# Stepwise changes to a minibinder against a VOC family protein

The target is a VOC family protein from Pseudomonadota, or possibly one domain of it: MLAYVTVGTNDLERARGFYRELFALIGVRETFERYDGRYVGFGTEEGVWRFGVAEPYEGGEAHPGSGIMAAIEASDPAQAKALYDKAIELGAICDGPPGPRLKGAVTCAYVRDLDGNKLNFFCHGSEG

The starting design is a helical minibinder of 79 residues: SSDREVVSWMNELLKVLRDPNVTQDEVEDIQGISVALAMRLSLKTQKQFARSLAAQAKKEGNKNMEKLLRILESMIANQ

Backbone model:
């Protein structure tokens, strides 16, 4: 089973620690590992993952979804804010505070992770 | 949420891609959100949505829909 989204890092242990603590808020854990630990997958079922964290592959090969902003679904605006606040606590940089986006179709909050990857914590509606 | 509800939400996002004033930041947001939502769908529904998106993109000549289609097709092919 392959991840639908993968983010890159030059310091895997730092990155996996960040995502482990962040994803704990929504019941998502490490469920997959490959390439002698250079790829770590996160999900809710062993051997199935939807979010990957990887060191660069020698030779510069891109994975499907490379370059796509990682969107992480929250159940409601409060959870989107909690993910945002936790990411900031873990050293991420604000790239857009929690609020309505896309003409109120979603609530979004944006950070840059420790490697500069853009994350969007989103939920349906703008309940604002 | 059922596959029908998720597809309805994804179709709301497609309306934003049709807006001639859509920004590149909005396009990128919709791409990421659509991937996350598609992951909640069965493979059958993912394929049905992609076929519908392909028809809409072709009919309207919408480059942003074409880009989203390619992303979703890549995701489907890697399952």
């Amino acid at each position: 089973m392959l991840a639908y989204v993968t983010v890159g890092t030059n310091d895997l242990e730092r990155a996996r620690g960040f995502y482990r603590e962040l994803f704990a808020l929504i019941g998502v854990r490490e469920t997959f590992e490959r390439y002698d630990g250079r790829y770590v997958g996160f999900g809710t079922e062993e051997g199935v993952w939807r979010f990957g964290v990887a060191e660069p592959y020698e030779g510069g090969e891109a994975h499907p979804g490379s370059g796509i902003m990682a969107a992480i679904e929250a159940s409601d605006p409060a959870q989107a804010k909690a993910l945002y606040d936790k990411a900031i606590e873990l050293g991420a940089i604000c790239d857009g505070p929690p609020g309505p986006r896309l003409k109120g179709a979603v609530t979004c909050a944006y950070v840059r992770d420790l490697d500069g990857n853009k994350l969007n914590f989103f939920c349906h509606g703008s309940e604002g | 949420s059922s596959d029908r509800e998720v597809v309805s939400w994804m179709n709301e996002l497609l309306k934003v891609l049709r807006d001639p004033n859509v920004t590149q930041d909005e396009v990128e947001d919709i791409q990421g959100i659509s991937v996350a939502l598609a992951m909640r769908l069965s493979l059958k529904t993912q394929k049905q949505f992609a076929r519908s998106l392909a028809a809409q993109a072709k009919k309207e000549g919408n480059k942003n829909m074409e880009k989203l289609l390619r992303i979703l097709e890549s995701m489907i092919a890697n399952q």

The site consists of β-strands and neighboring loops. Binder helix 2 lies across target Met69, Ala71, Tyr110 and Phe122 and forms a salt bridge with target Glu73. Helix 1 reaches target Val106 and His124, while helix 4 meets target Tyr4.

All structures and effects on binding are a model's predictions, plausible guesses rather than measurements. Each step alters the parent sequence, meaning the best design so far, and is compared with it. Target residues are labelled as such; all others belong to the binder.

## Step 1: p.Glu26Tyr/p.Gly32Val

In helix 2, Glu26 rests on target Leu102, and Gly32 grazes target Ile68, Met69 and Ala71. The variant is expected to be a far weaker binder and is discarded. It cannot be placed reliably on the target. Valine may need room that only glycine can do without, although either change could be responsible.

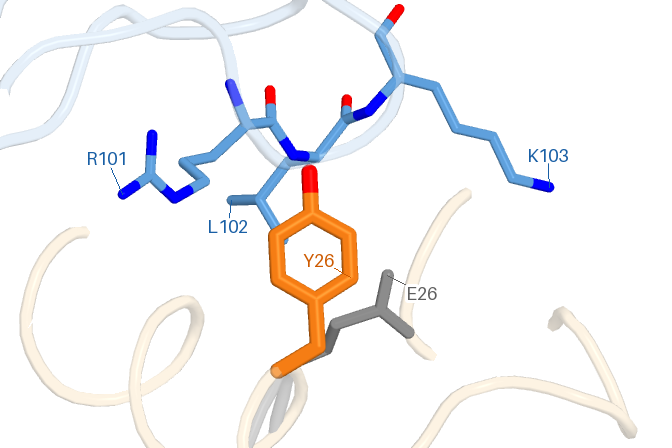
p.Glu26Tyr overlaid on the parent pose, with the old side chain gray, the new one orange, and target Arg101, Leu102 and Lys103 blue. Throughout, dashed lines are the polar contacts of just the one model drawn; the text counts only contacts that most of the models share.

## Step 2: p.Val16Phe/p.Asn78Met

Val16 in helix 1 just reaches target Leu102, and Asn78 in helix 4 brushes target Leu2. Together the changes are predicted to stabilize the complex greatly, and both enter the parent sequence. Phe16 lies against target Leu102, Lys103 and Ala105, whereas Met78 only skims target Ala3. The larger ring probably helps by covering loop surface beyond valine's reach.

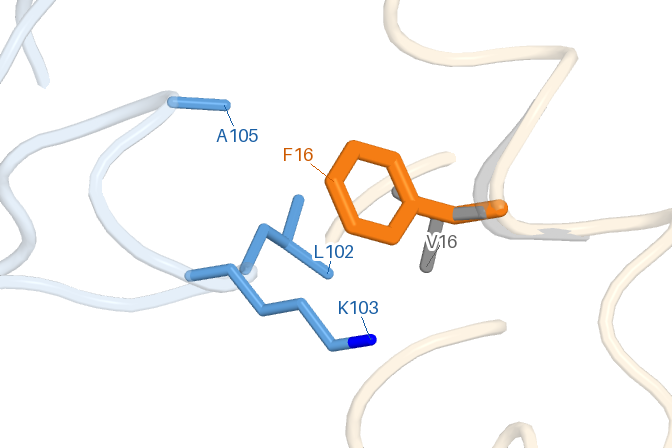
p.Val16Phe beside target Leu102, Lys103 and Ala105.

## Step 3: p.Phe16Leu/p.Val35Pro

Phe16 covers the loop around target Leu102, while Val35 in helix 2 lightly touches target Tyr4. A weaker binder is expected, so neither change is kept. Leu16 hardly reaches the loop, although Pro35 settles against target Tyr4 and Glu26 gains a salt bridge to target Lys103. Losing the ring, or straining the helix with proline, may outweigh those gains.

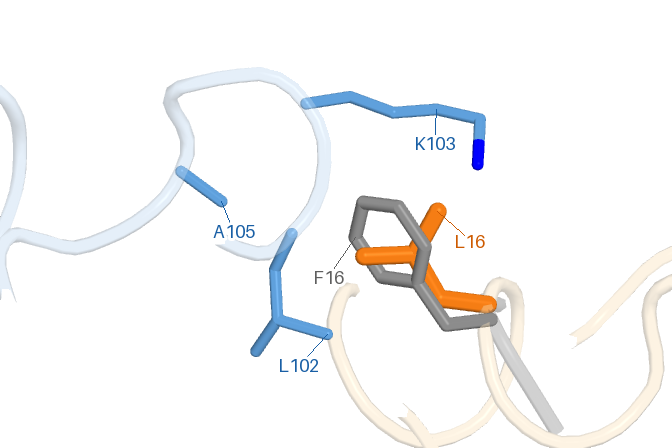
p.Phe16Leu with target Leu102, Lys103 and Ala105.

## Step 4: p.Phe16Leu/p.Met39Tyr

The loop-covering Phe16 again becomes leucine, now alongside a change at Met39, which contacts target Tyr4 and Arg50 from helix 2. This pair is predicted to destabilize the complex severely and is dropped. Tyr39 keeps methionine's partners, but Leu16 holds only target Leu102, and Met75 loses target Tyr4. Packing probably suffers at both patches.

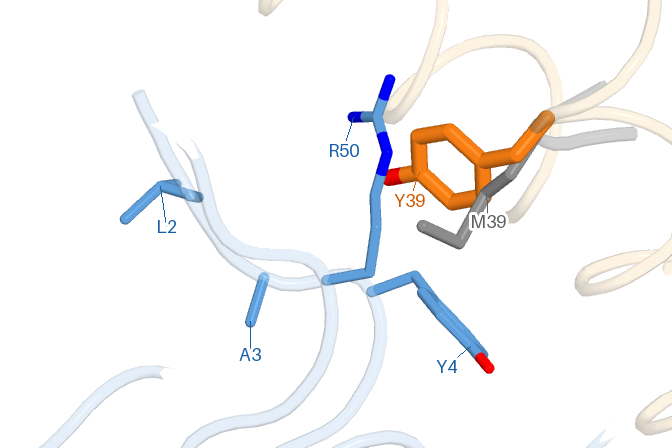
p.Met39Tyr near target Leu2, Ala3, Tyr4 and Arg50.

## Step 5: p.Glu12His/p.Ile30His

Glu12 in helix 1 grazes target His124, and Ile30 in helix 2 leans on target Leu102. With two histidines, the design is expected to be a much weaker binder, and the parent sequence stands. Neither histidine makes a lasting contact, and Met75 leaves target Tyr4. A polar ring is plausibly a poor substitute for isoleucine against a leucine.

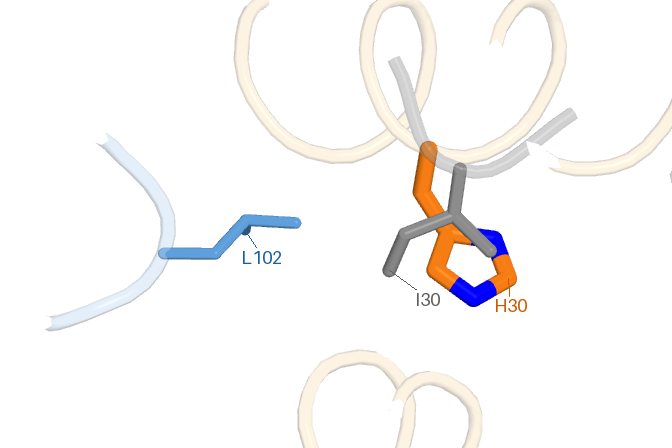
p.Ile30His beside target Leu102.

## Step 6: p.Phe16Trp/p.Arg40Tyr

Phe16 touches target Leu102, Lys103 and Ala105, while Arg40 in helix 2 forms the salt bridge to target Glu73. The changes are predicted to destabilize the complex and are set aside. Trp16 misses target Ala105, and Tyr40 hydrogen-bonds to target Arg50 and Glu73. These bonds may not repay the lost charge pair, or the bulkier ring may fit the loop less well.

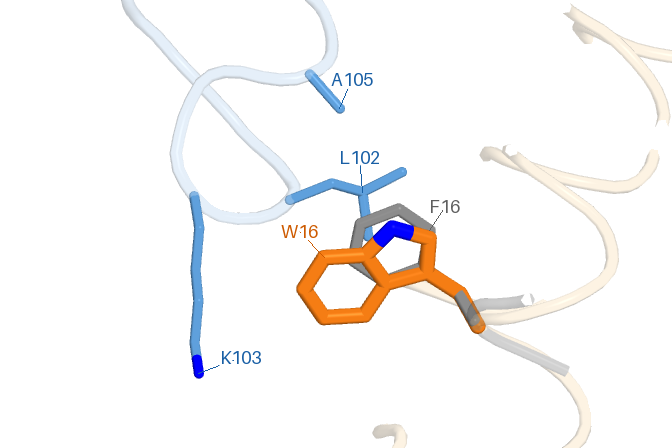
p.Phe16Trp with target Leu102, Lys103 and Ala105.

## Step 7: p.Leu37Lys/p.Gln79Lys

Leu37 in helix 2 sits on target Phe122, and the terminal Gln79 on target Leu2. Predicted stability is about the same, so the parent sequence is retained. Lys37 preserves the packing and adds a salt bridge to target Glu73; Lys79 merely brushes target Met1. The new bridge may only offset the cost of removing water from its charges.

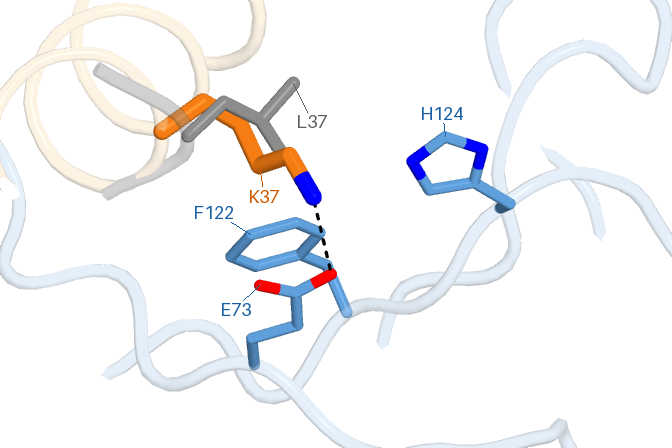
p.Leu37Lys near target Glu73, Phe122 and His124.

## Step 8: p.Ile30Pro/p.Ala36Ile

Within helix 2, Ile30 contacts target Leu102, and Ala36 fits against target Ala71 and Phe122. The result is expected to be a far weaker binder and goes no further. No dependable bound arrangement emerges. Proline removes a backbone hydrogen-bond donor, and isoleucine may crowd the strands, so either could unseat the helix.

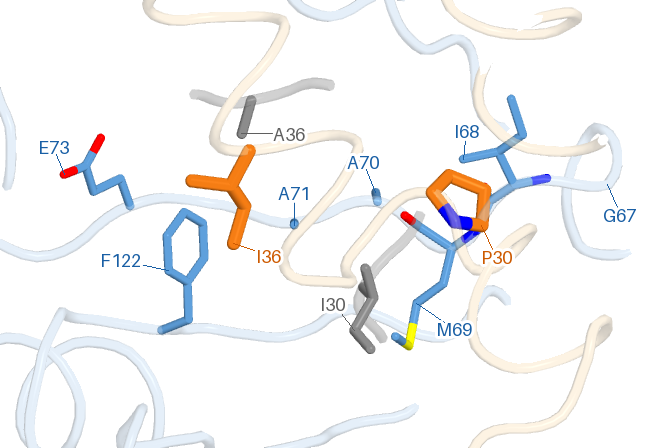
p.Ile30Pro/p.Ala36Ile overlaid on the parent pose, with target residues including Met69, Ala71, Glu73 and Phe122.

## Step 9: p.Trp9Leu/p.Met78Asn

Trp9 in helix 1 spans target Phe122, Cys123 and His124, while Met78 skims target Ala3. The variant is expected to bind about as well as the parent sequence, which stays. Leu9 retains only target His124, and Asn78 has no regular partner. Apparently neither tryptophan nor methionine is essential, which points toward Phe16 as the main contributor in step 2.

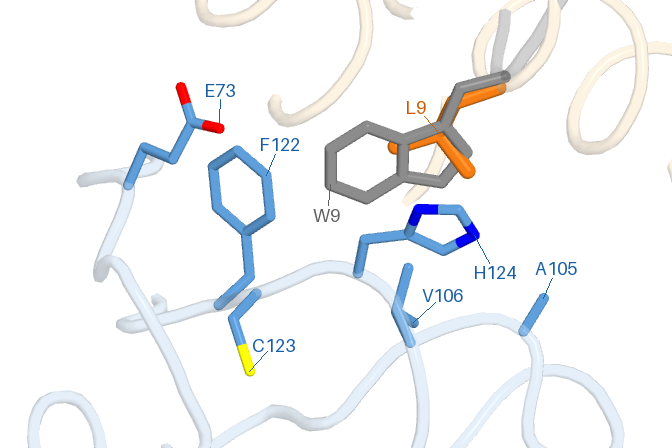
p.Trp9Leu beside target Val106, Phe122, Cys123 and His124.

## Step 10: p.Asp29Ile/p.Val35Ile

Asp29 in helix 2 hydrogen-bonds to target Tyr110, and Val35 grazes target Tyr4. These changes are predicted to destabilize the complex and are not kept. Ile29 touches target Arg101, Leu102 and Tyr110, Ile35 finds no stable contact, and Met75 loses target Tyr4. Nonpolar packing may be a poor exchange for aspartate's hydrogen bond.

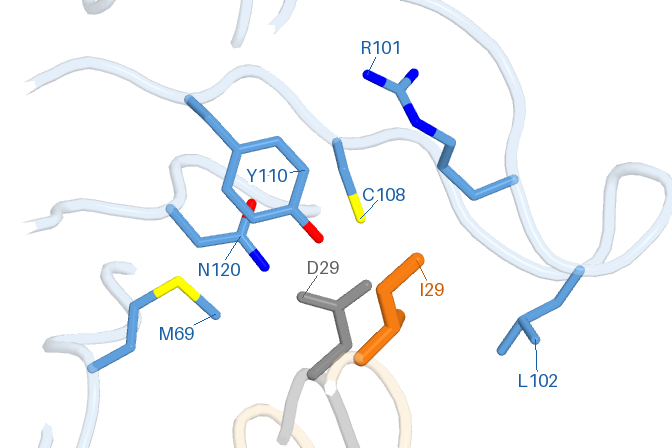
p.Asp29Ile among target Met69, Arg101, Leu102 and Tyr110.

## Step 11: p.Asp29Phe/p.Met75Phe

Phenylalanine replaces both Asp29, the partner of target Tyr110, and Met75, which rests on target Tyr4 from helix 4. A much weaker binder is expected, and the parent sequence remains. Yet Phe29 reaches target Met69, Arg101, Leu102, Cys108 and Tyr110, and Phe75 meets target Tyr4 and Ile68. Wider contact need not mean better fit: the hydrogen bond is gone, and the rings may crowd the interface.

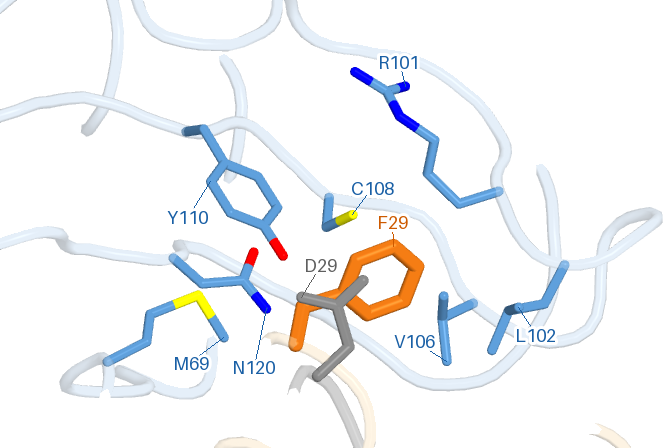
p.Asp29Phe among target Met69, Arg101, Leu102, Cys108 and Tyr110.

## Step 12: p.Phe16Leu/p.Asp29Glu

Phe16 covers the target loop, and Asp29 bonds to target Tyr110. Replacing both is predicted to destabilize the complex, so the variant is dropped. Glu29 keeps the hydrogen bond and adds a salt bridge to target Arg101, while Leu16 contacts only target Leu102. All three Leu16 variants fare poorly, suggesting that the ring matters, though glutamate's extra length could also contribute.

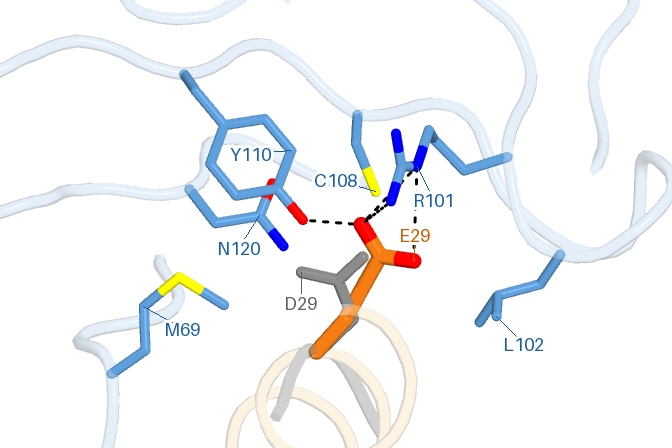
p.Asp29Glu near target Arg101, Leu102, Cys108 and Tyr110.

## Step 13: p.Trp9Phe/p.Lys67Glu

Trp9 lies on target Phe122, Cys123 and His124, whereas Lys67 in helix 4 has no consistent target contact. This design is expected to be a stronger binder and becomes the parent sequence. Phe9 meets target Val106 and His124, Met78 gains target Leu2, and Glu67 stays unengaged. The smaller ring may seat better, or the charge reversal may act indirectly; the contacts cannot decide.

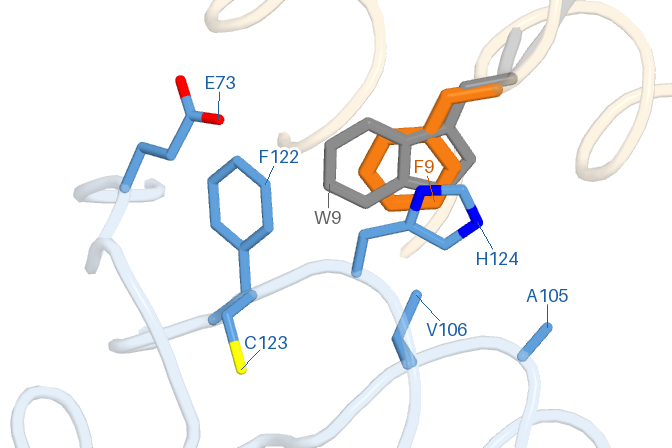
p.Trp9Phe beside target Val106, Phe122, Cys123 and His124.

## Step 14: p.Glu66Ala/p.Met78Asn

In helix 4, Glu66 lacks a regular partner, while Met78 now touches target Leu2 and Pro64. The pair is predicted to leave stability essentially unchanged and is not adopted. Ala66 remains unengaged, and Asn78 just reaches target Met1. As in step 9, position 78 seems to contribute little, perhaps because helix ends tend to fray.

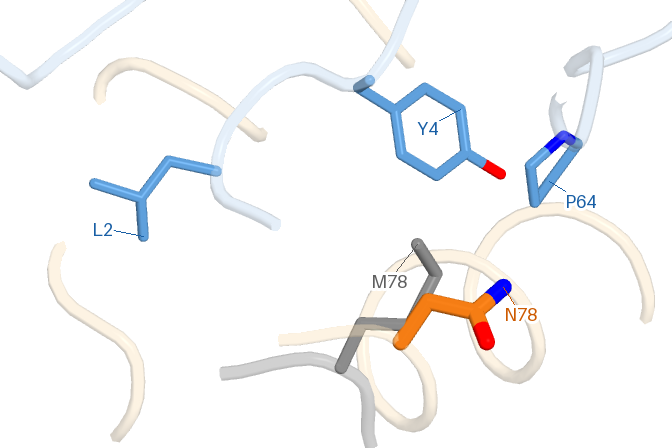
p.Met78Asn with target Leu2, Tyr4 and Pro64.

## Step 15: p.Ile33Gln/p.Ala38Asn

In helix 2, Ile33 rests on target Phe122, and Ala38 makes no lasting contact. The changes are predicted to stabilize the complex, and both are carried forward. Gln33 keeps the packing and hydrogen-bonds to target Asn120, while Asn38 stays free of the target. Phe9 gains target Phe122 and Cys123, and Met39 shifts from target Tyr4 and Arg50 to target Trp49. Pairing two amides is a likely benefit, although glutamine is never tested alone.

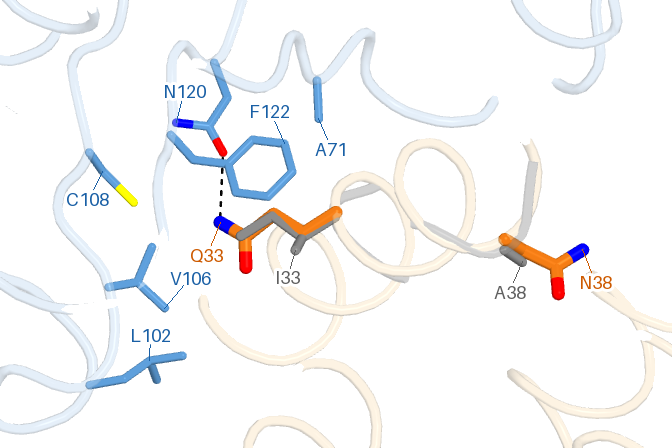
p.Ile33Gln/p.Ala38Asn with target Ala71, Val106, Asn120 and Phe122.

## Step 16: p.Phe9Tyr/p.Phe16Tyr

Phe9 contacts target Val106, Phe122, Cys123 and His124, and Phe16 contacts target Leu102, Lys103 and Ala105. Adding a hydroxyl to each is expected to give a far weaker binder, so both phenylalanines stay. The variant's position on the target is uncertain. One or both hydroxyls might clash or be buried without a partner.

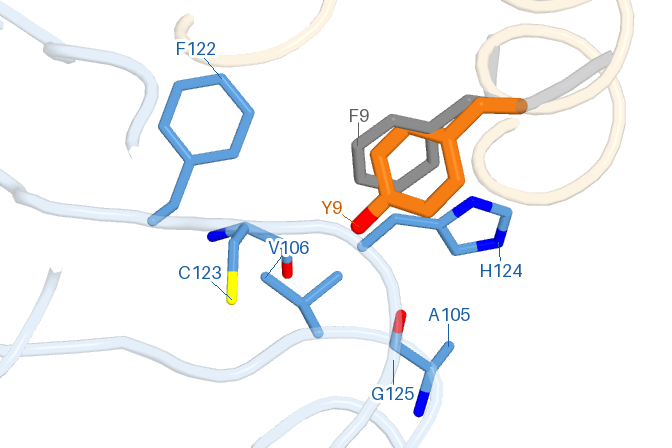
p.Phe9Tyr overlaid on the parent pose near target Val106, Phe122, Cys123 and His124.

## Step 17: p.Glu12Lys/p.Ala36Gln

Glu12 now touches target Ala105 and hydrogen-bonds to target His124, while Ala36 sits against target Ala71 and Phe122. The pair is predicted to destabilize the complex greatly and is rejected. No trustworthy placement is available to explain why. Lysine may forfeit the hydrogen bond, and glutamine, like isoleucine in step 8, may be too large for position 36.

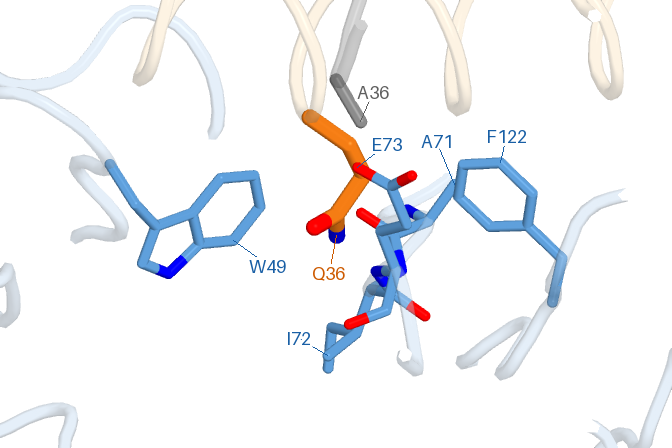
p.Ala36Gln overlaid on the parent pose near target Trp49, Ala71, Glu73 and Phe122.

## The resulting design: p.Trp9Phe/p.Val16Phe/p.Ile33Gln/p.Ala38Asn/p.Lys67Glu/p.Asn78Met

The best design combines steps 2, 13 and 15. Its interface is modelled with confidence, and it is expected to be a far stronger binder than the starting design.

Its sequence is: SSDREVVSFMNELLKFLRDPNVTQDEVEDIQGQSVALNMRLSLKTQKQFARSLAAQAKKEGNKNMEELLRILESMIAMQ

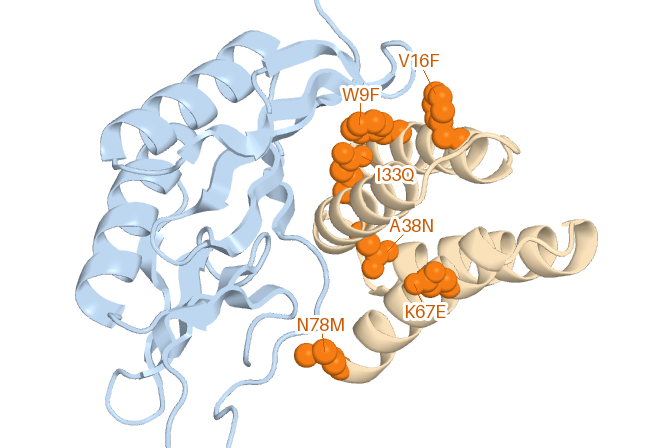
The final complex, with the target pale blue, the binder pale orange, and side chains that differ from the start as orange spheres.

## What this target wants from a binder

Because every step pairs two changes, preferences at single positions are inferences. On helix 1, the predictions favor phenylalanine at position 16, against target Leu102, Lys103 and Ala105, and at the more tolerant position 9, near target Val106 and His124. Between them, Glu12 supplies a hydrogen bond.

On helix 2, they favor a mixture of packing and polar pairing. Nonpolar Ile30 meets target Leu102, and small Ala36 fits against target Ala71 and Phe122. Asp29, Gln33 and Arg40 pair with target Tyr110, Asn120 and Glu73, respectively. Helix 4 covers target Tyr4 with Ile71 and Met75, while positions 37, 78 and 79 appear to accept polar substitutes.

The predictions argue against proline in helix 2, bulk at positions 32 and 36, hydrophobic residues at 29, leucine at 16, and tyrosine at both 9 and 16. Overall, they favor added contact that preserves the existing polar pairs and the close fit of helix 2.